The target is a DUF2917 domain-containing protein from Micrococcaceae.

Target sequence, possibly a single domain: MFTRQIHPGSARKPARPEPVPNWCTLSKADQIEIQQQGKTIATGRVDILALDGSMLWIHRDTGNGRALFLRSDGVTVYRRPKTGATT

Starting nanobody, numbered sequentially along its chain: EVQLVESGGGLVQPGGSLRLSCTASGMTSSNYAMGWYRQAPGNQRELAATIYDSSSIYYADSVKGRFTISRDKNTVYLQMNSLKPEDTAVYYCHLLDIRNGIITIEYWGQGTQVTVSS

Predicted starting complex, target first:
Amino acid sequence: MFTRQIHPGSARKPARPEPVPNWCTLSKADQIEIQQQGKTIATGRVDILALDGSMLWIHRDTGNGRALFLRSDGVTVYRRPKTGATT
Amino acid sequence: EVQLVESGGGLVQPGGSLRLSCTASGMTSSNYAMGWYRQAPGNQRELAATIYDSSSIYYADSVKGRFTISRDKNTVYLQMNSLKPEDTAVYYCHLLDIRNGIITIEYWGQGTQVTVSS
């Protein structure tokens, strides 16, 4: 009864949050991770976004100004957990 | 009453250089990004370069290493070096007004022709 708990592929079902499909649903100060081809290429917080979801500027966690990402660049955006807006 | 005044387009031989400039007037805030889109015949308009400040610059892959964008207050410049025939396009100055982290209003210049040909 209590034996079917593991699945070979499911160890790979990462607890990864869902990708953000529409970037216009992000809010300023959201913590995000940007991946390209499964590799994290940037992390930071949302600073500027276009209402049509076509572009997103972030402040990198490194503090090196802003980086721009275009939806057409083939990158995927994920929200990262944070507690920043509790106050 | 925002106005974008462009200059610097023209005809140049392959391998040559041009410098575009665009001056914005009538802005009520200083929180905006400026840049250049381009549209070649038969193609969709593409973002070539944009600048918010000296640490916040974007280049399309097709122009990296050849184009340099810079800004002095309300004037944006695009230095275009090592020009190729595929750079032939109408270049549009573009200004994005930003409020509370949202691009709220876009302004466009009338466009200036850049032609790279023998």

All structures here are computed, so every effect on binding is a prediction rather than a measurement.

## Trial 1: Ala33Tyr/Tyr52Ile

In the starting binder, Ala33 in CDR1 makes no lasting contact, while Tyr52 in CDR2 rests against target Ile48 and Arg66. What does Ala33Tyr/Tyr52Ile do?

Predicted affinity is higher, and this design becomes the current lead. Tyr33 packs against target Trp57 and hydrogen-bonds to it, while Ile52 touches target Trp57 and Arg66. Better coverage of the tryptophan's broad ring probably helps, though neither replacement can be credited alone.

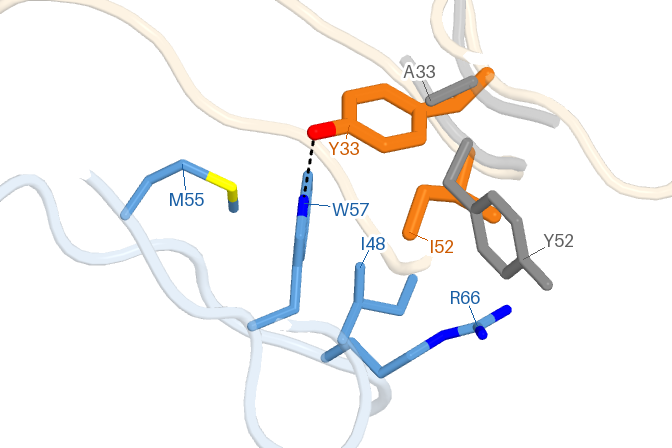
Ala33Tyr/Tyr52Ile, with old side chains gray, new ones orange, and target Ile48, Met55, Trp57 and Arg66 blue. Each close-up shows one of several predicted models, with close polar atoms joined by dashes; the text counts only contacts that most of the models share.

## Trial 2: Ser56Asp/Ile102Tyr

Binder Ser56 in CDR2 hydrogen-bonds to target Arg66, and Ile102 in CDR3 lies against target Leu49 and Leu51. How does Ser56Asp/Ile102Tyr fare?

It ranks far lower than the current lead. No reliable binding arrangement emerges, so the new contacts are unknown. Aspartate might seem a natural partner for arginine, but it may not reproduce serine's hydrogen bonding. This trial alone cannot assign the blame.

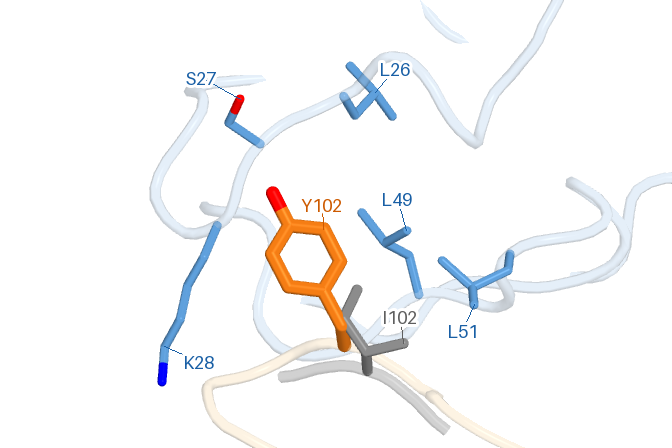
Ile102Tyr with target Lys28, Leu49 and Leu51.

## Trial 3: Ser56Thr

Binder Ser56 sits against target Arg66, hydrogen-bonding to its backbone and side chain. What follows from Ser56Thr, which keeps the hydroxyl and adds a methyl group?

The calculation strongly disfavors it and cannot place the binder with confidence. A hydroxyl alone is apparently not enough: threonine's branch may crowd the site or turn that group away from its partner.

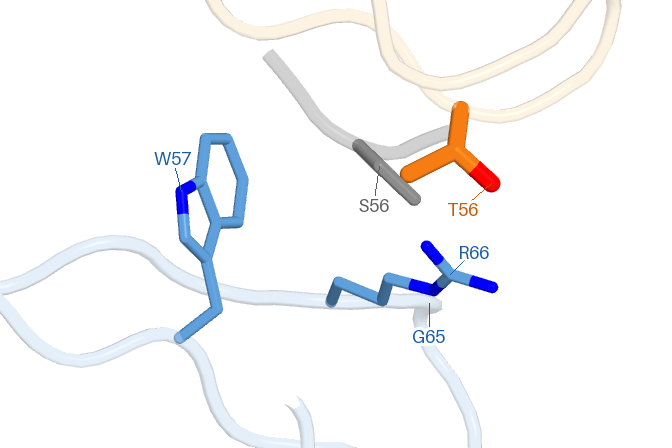
Ser56Thr beside target Trp57, Gly65 and Arg66.

## Trial 4: Asp53Glu/Ile102Leu

Binder Asp53 in CDR2 forms a salt bridge with target Arg66, and binder Ile102 touches target Leu49 and Leu51. Where does Asp53Glu/Ile102Leu rank?

It ranks lower, and its position on the target is uncertain. Charge and hydrophobic character are preserved, which suggests that side-chain length or branching matters at one or both sites.

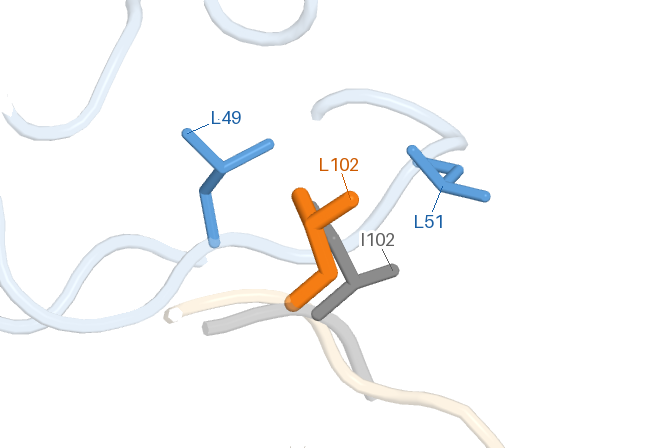
Ile102Leu next to target Leu49 and Leu51.

## Trial 5: Asn31Asp/Ile52Leu

Binder Asn31 in CDR1 has no regular partner, whereas binder Ile52 contacts target Trp57 and Arg66. What is the effect of Asn31Asp/Ile52Leu?

Predicted affinity is lower. Asp31 finds no partner either, and Leu52 keeps only Arg66. Binder Leu96 gains contact with Trp57, but binder Thr50 loses it, and binder Asp53 and Ser55 lose their bonds to Arg66. Leucine's shape may unsettle CDR2, although an effect of the added charge cannot be excluded.

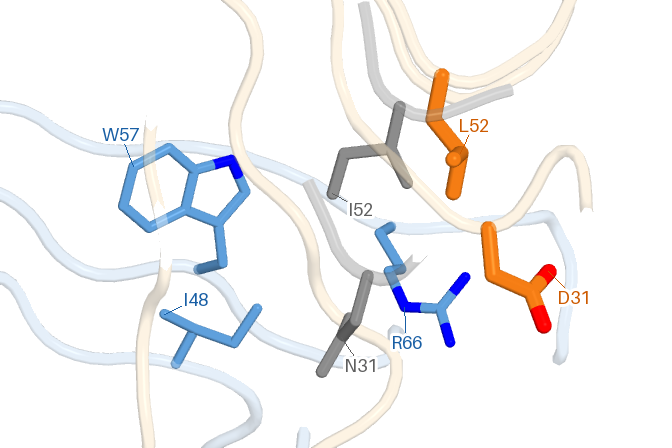
Asn31Asp/Ile52Leu with target Ile48, Trp57 and Arg66.

## Trial 6: Ser55Gly

Binder Ser55 in CDR2 shares a backbone-to-backbone hydrogen bond with target Arg66. What happens when Ser55Gly removes its side chain?

The design is disfavored by the calculation. Gly55 only grazes target Gly65 and Arg66, and a new contact between binder Leu96 and target Met55 does not compensate. Glycine has the same backbone atoms, but its flexibility probably leaves the loop less well positioned.

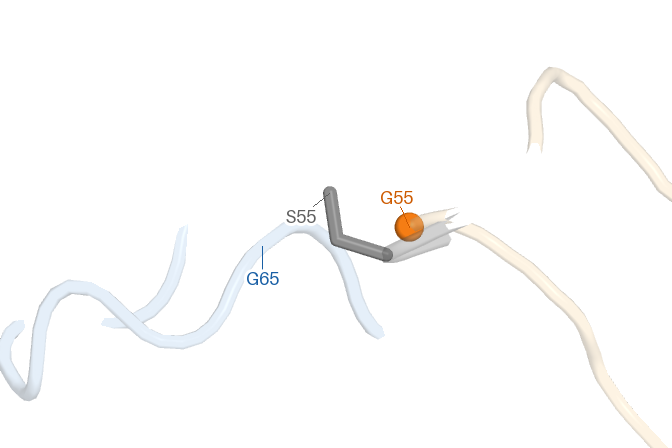
Ser55Gly near target Gly65.

## Trial 7: Tyr58Phe

Binder Tyr58 in CDR2 leans on Leu68 and Leu70 in a target strand. How does Tyr58Phe compare with the current lead?

It ranks far lower, with no dependable model of the complex. Phenylalanine retains a ring suited to the leucines, so the missing hydroxyl is the likely cause. That group may serve a polar partner, such as nearby target Asp73.

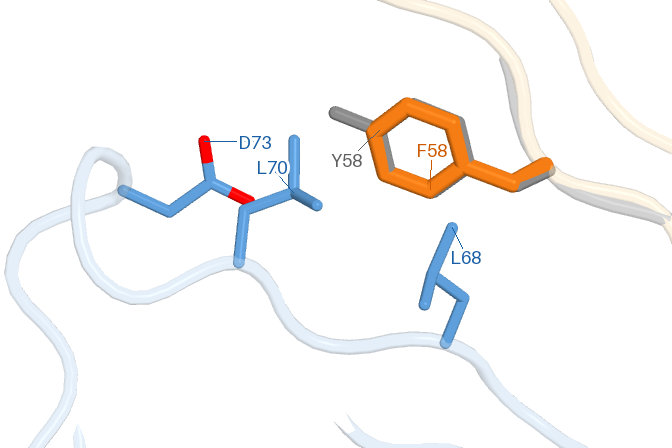
Tyr58Phe with target Leu68, Leu70 and Asp73.

## Trial 8: Gly101Leu

The backbone of binder Gly101 in CDR3 hydrogen-bonds to that of target Leu49. What comes of adding a side chain through Gly101Leu?

Predicted affinity is much lower, and the binder has no convincing placement. Backbone pairing brings the loop very close to the target strand, where a bulky hydrophobic side chain may not fit.

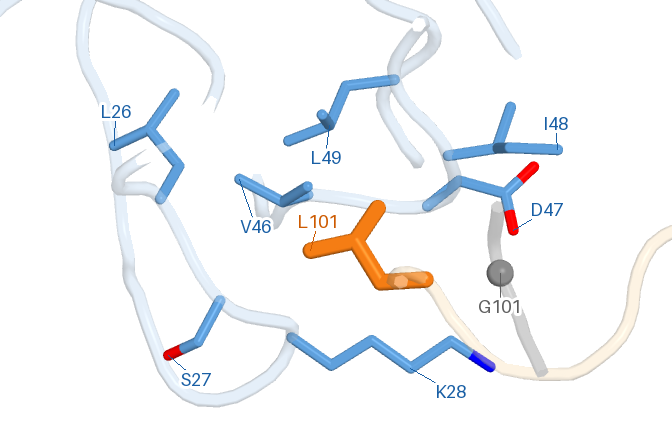
Gly101Leu among target Lys28, Asp47, Ile48 and Leu49.

## Trial 9: Asp53Tyr

Binder Asp53 pairs its negative charge with target Arg66. How does the calculation treat Asp53Tyr?

It strongly disfavors the replacement and yields no trustworthy bound structure. Tyrosine cannot form the salt bridge and is much larger. Since the design containing Glu53 also ranks lower, compactness may matter here as well as charge.

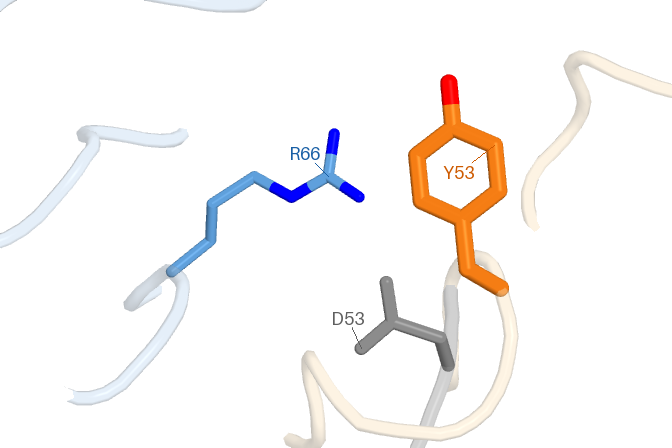
Asp53Tyr and target Arg66, with the variant laid onto the earlier design's pose.

## Trial 10: Ile102Tyr

Binder Ile102 makes hydrophobic contact with target Leu49 and Leu51. What does Ile102Tyr do by itself?

Predicted affinity is about the same, and the current lead keeps Ile102. Tyr102 touches the same leucines, so the site seems to have room for a ring. Elsewhere, binder Tyr33 reaches target Met55, and binder Ser55 loses its backbone bond to target Arg66. This result points to Ser56Asp as the likely problem in trial 2.

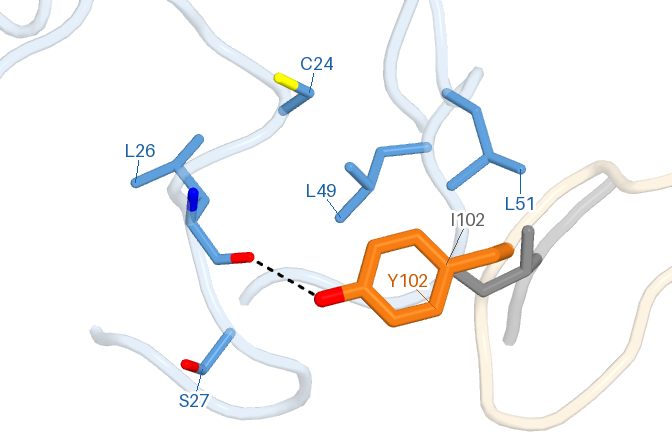
Ile102Tyr alongside target Cys24, Leu26, Leu49 and Leu51.

## Trial 11: Tyr33Leu/Ser56Thr

Binder Tyr33 packs and hydrogen-bonds with target Trp57, as binder Ser56 does with target Arg66. Where does Tyr33Leu/Ser56Thr stand?

It ranks far below the current lead, and its contacts cannot be established. Ser56Thr alone causes a large drop and could explain this one. Leucine cannot supply tyrosine's hydrogen bond, but its own cost, if any, is hidden.

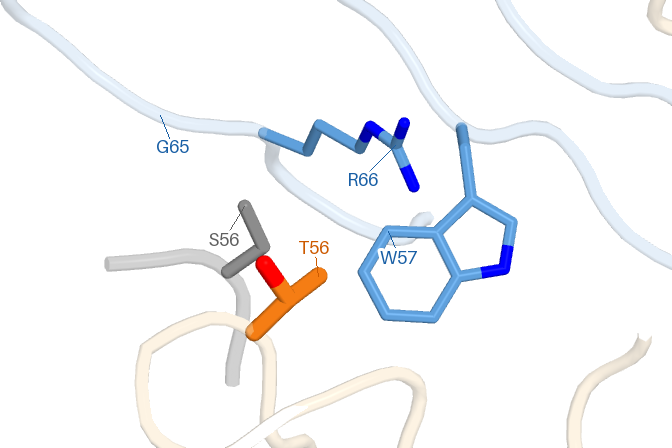
Ser56Thr with target Trp57, Gly65 and Arg66.

## Trial 12: Ser55Asp

Binder Ser55 meets target Arg66 through a hydrogen bond between their backbones. What results from Ser55Asp?

The calculation favors it, and Asp55 joins the current lead. It keeps the backbone bond and adds contact with Asn64 in a target loop. Unlike glycine, aspartate offers extra surface without extra backbone freedom, and its charge may suit a region containing target Arg60 and Arg66.

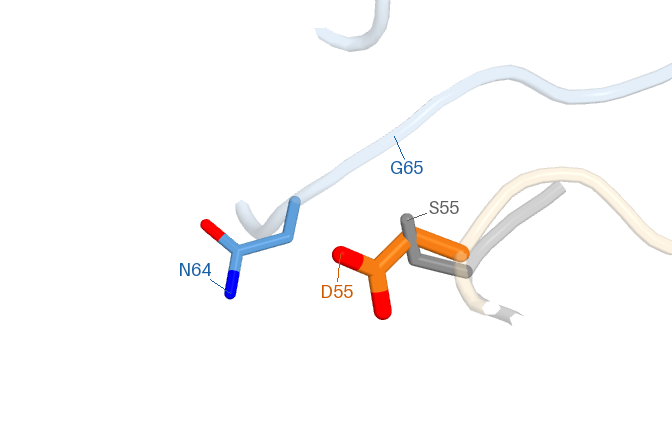
Ser55Asp beside target Asn64 and Gly65.

## Trial 13: Gly101Ser/Thr104Arg

In the binder's CDR3, Gly101 bonds to the backbone of target Leu49, while Thr104 makes no persistent contact. How does Gly101Ser/Thr104Arg affect the ranking?

The design ranks much lower. Ser101 touches target Lys28 but lacks the Leu49 bond, and Arg104 finds no steady partner. Binder Asp55 also loses target Asn64 and Arg66. The disturbance appears to spread across the interface, but either replacement could be its source.

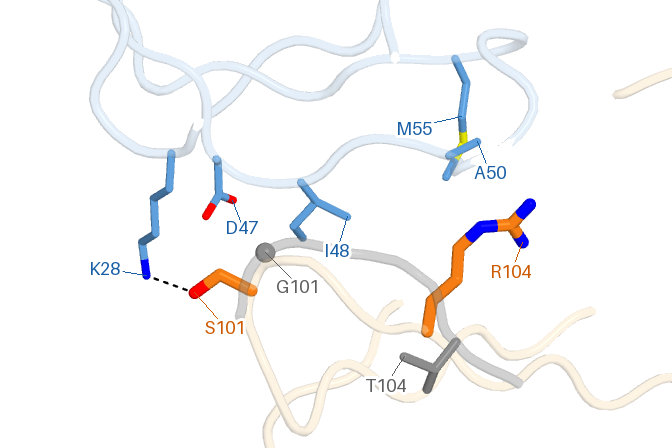
Gly101Ser/Thr104Arg with target Lys28, Asp47, Ile48, Ala50 and Met55.

## Trial 14: Ile57Leu/Gly101Arg

Binder Ile57 in CDR2 only brushes target Trp57 and Arg66, and binder Gly101 pairs with the backbone of target Leu49. What is predicted for Ile57Leu/Gly101Arg?

Predicted affinity is far lower. Leu57 remains peripheral. Arg101 forms a salt bridge with target Asp47, but also presses against target Lys28 and approaches Arg66, both positively charged. The Leu49 bond disappears, as does binder Asp55's backbone bond to Arg66. Repulsion and lost backbone pairing plausibly outweigh the salt bridge, though Ile57Leu may contribute.

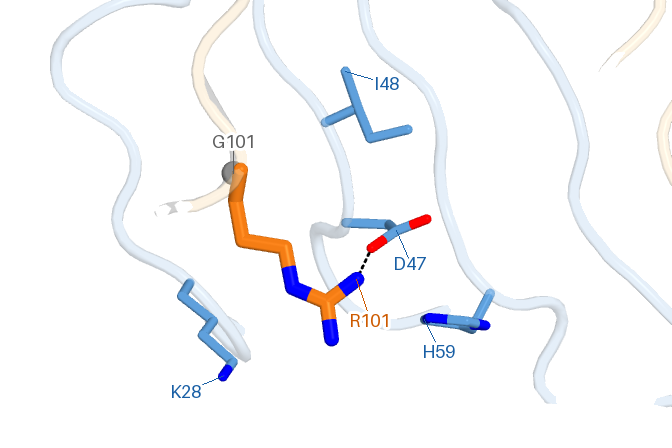
Gly101Arg among target Lys28, Asp47, Ile48 and His59.

## Trial 15: Leu96Gln/Gly101Ser

In the current lead, Leu96 in CDR3 has no stable contact, and Gly101 has its backbone bond to target Leu49. How does Leu96Gln/Gly101Ser fare?

It ranks higher, and both replacements are carried forward. Ser101 keeps the Leu49 bond, touches target Lys28 and hydrogen-bonds to the backbone of target Asp47. Gln96 does not engage the target consistently.

A small polar residue thus seems able to fit at position 101, which casts suspicion on Thr104Arg in trial 13. However, Gln96 may help shape the loop, so the gain belongs to the pair.

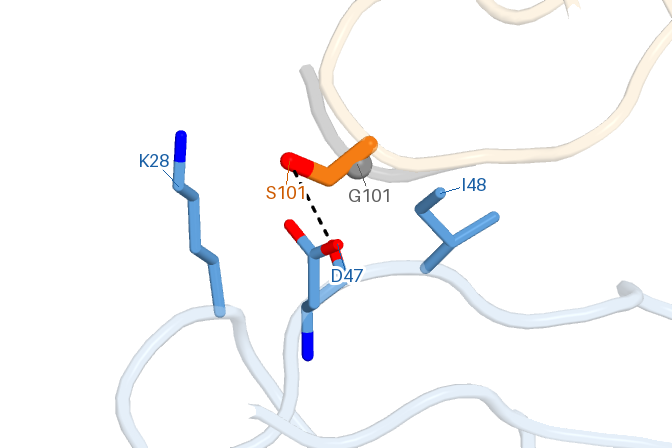
Gly101Ser next to target Lys28, Asp47 and Ile48.

## Trial 16: Ile103Met

Binder Ile103 in CDR3 lies against target Leu49, Ala50 and Met55, with a backbone hydrogen bond to Leu49. What does Ile103Met change?

Predicted affinity is higher, making this the current lead. Met103 preserves those interactions and also reaches target Ile48, although binder Ile102 loses touch with Leu49. The longer, unbranched side chain probably adapts better to this hydrophobic surface.

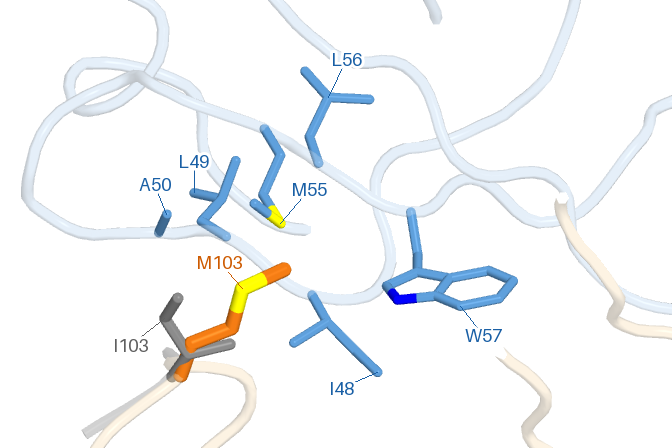
Ile103Met with target Ile48, Leu49, Ala50, Met55 and Trp57.

## Trial 17: Ile52Tyr/Met103Ile

Binder Ile52 contacts target Trp57 and Arg66. Binder Met103 covers target Ile48, Leu49, Ala50 and Met55 and bonds to the Leu49 backbone. What happens when Ile52Tyr/Met103Ile restores both starting residues?

The design is strongly disfavored by the calculation. The binder shifts, leaving Tyr52 on Arg66 alone and Ile103 on target Leu51. Binder Tyr33 now hydrogen-bonds to target Asp47 and Arg66, but binder Leu47, in the framework, leaves target Leu70. Hydrogen bonds from binder Tyr58 to target Asp73 and from binder Ser101 to target Asp47 also vanish.

Earlier leads accommodate Ile103, so one possible explanation is that Tyr52 fits poorly alongside Tyr33. The trial does not isolate that effect.

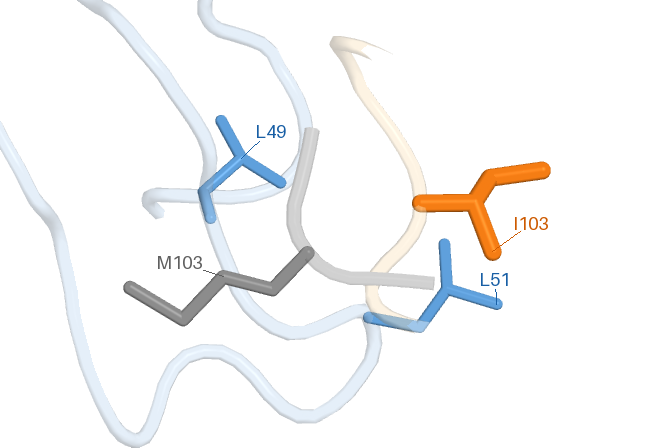
Met103Ile with target Leu49 and Leu51, the old binder laid onto the new pose.

## Trial 18: Tyr33Ser

In the current lead, Tyr33 rests against target Trp57. What is the effect of Tyr33Ser?

The ranking is essentially unchanged, and the current lead retains Tyr33. Ser33 makes no sustained contact, but the binder's CDR2 adjusts. Asp53 regains a salt bridge with target Arg66, while Ser56 touches Trp57 and moves its hydrogen bond from Arg66's backbone to its side chain. Binder Asp55 loses a backbone hydrogen bond with target Arg60. Together these changes may offset the missing ring.

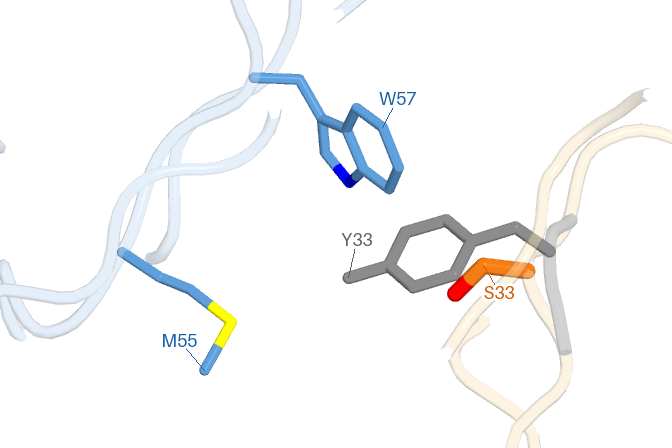
Tyr33Ser near target Met55 and Trp57.

## Trial 19: Tyr33Val/Met103Pro

Binder Tyr33 touches target Trp57, while binder Met103 contacts target Ile48, Leu49, Ala50 and Met55 and pairs with the Leu49 backbone. Where does Tyr33Val/Met103Pro rank?

It ranks lower. Val33 hardly reaches Trp57, and Pro103 keeps the packing partners but loses the backbone bond. The salt bridge from binder Asp53 to target Arg66 returns. Proline has no backbone NH to donate, and position 33 tolerates serine, so the lost hydrogen bond is the likelier cause, though valine may play a part.

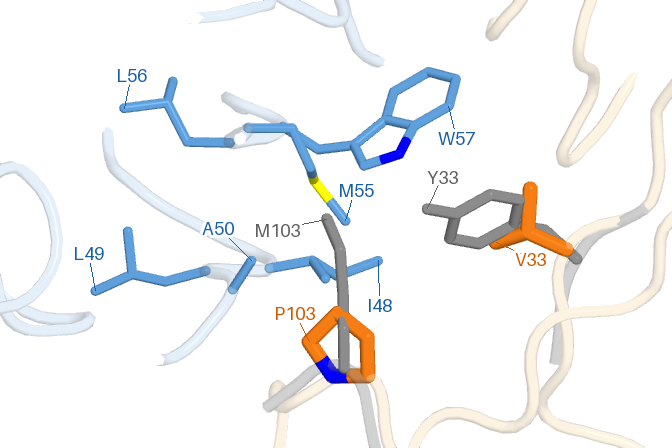
Tyr33Val/Met103Pro with target Ile48, Leu49, Ala50, Met55 and Trp57.

## The resulting design

The best design comes from trial 16 and carries Ala33Tyr/Tyr52Ile/Ser55Asp/Leu96Gln/Gly101Ser/Ile103Met. It ranks far higher than the starting nanobody, and its interface is predicted with confidence.

Final sequence: EVQLVESGGGLVQPGGSLRLSCTASGMTSSNYYMGWYRQAPGNQRELAATIIDSDSIYYADSVKGRFTISRDKNTVYLQMNSLKPEDTAVYYCHLQDIRNSIMTIEYWGQGTQVTVSS

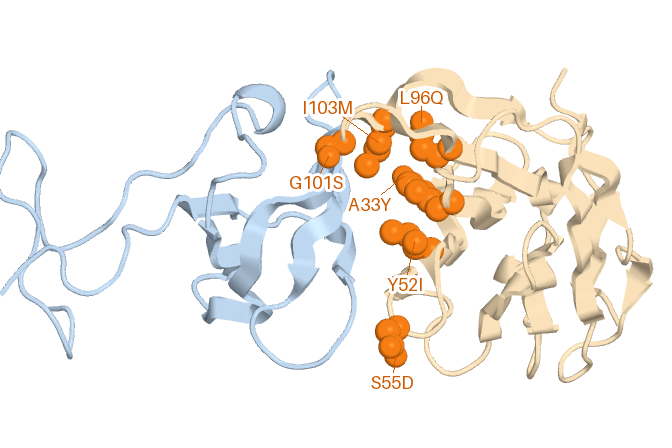
The whole final complex, with the target pale blue, the binder pale orange and side chains that differ from the start as orange spheres.

## What this target wants from a binder

The predictions favor a CDR3 that pairs with the backbone of target Leu49 through binder positions 101 and 103. Position 101 suits a small residue, with serine preferred when accompanied by Gln96. Methionine at 103 covers target Ile48, Leu49, Ala50 and Met55, flanked by binder Ile98 on Ile48 and binder Ile102 on target Leu51. Position 102 also accepts tyrosine.

Around target Trp57 and Arg66, the predictions favor compact CDR2 residues: isoleucine at 52, supported by Thr50, and serine at 56. Aspartate at 55 adds contact with target Asn64. Aspartate at 53 also appears worth keeping, although its salt bridge comes and goes. Binder Tyr33 touches Trp57 but can give way to serine. Position 58 calls for tyrosine, with its ring on target Leu68 and Leu70 and its hydroxyl available to target Asp73, while framework Leu47 also covers Leu70.

The predictions argue against threonine at binder position 56, phenylalanine at 58, glycine at 55, tyrosine at 53 and bulk at 101. With less certainty, because they come from paired replacements, they also discourage aspartate at 56, leucine or tyrosine at 52, arginine at 101 or 104, and proline at 103.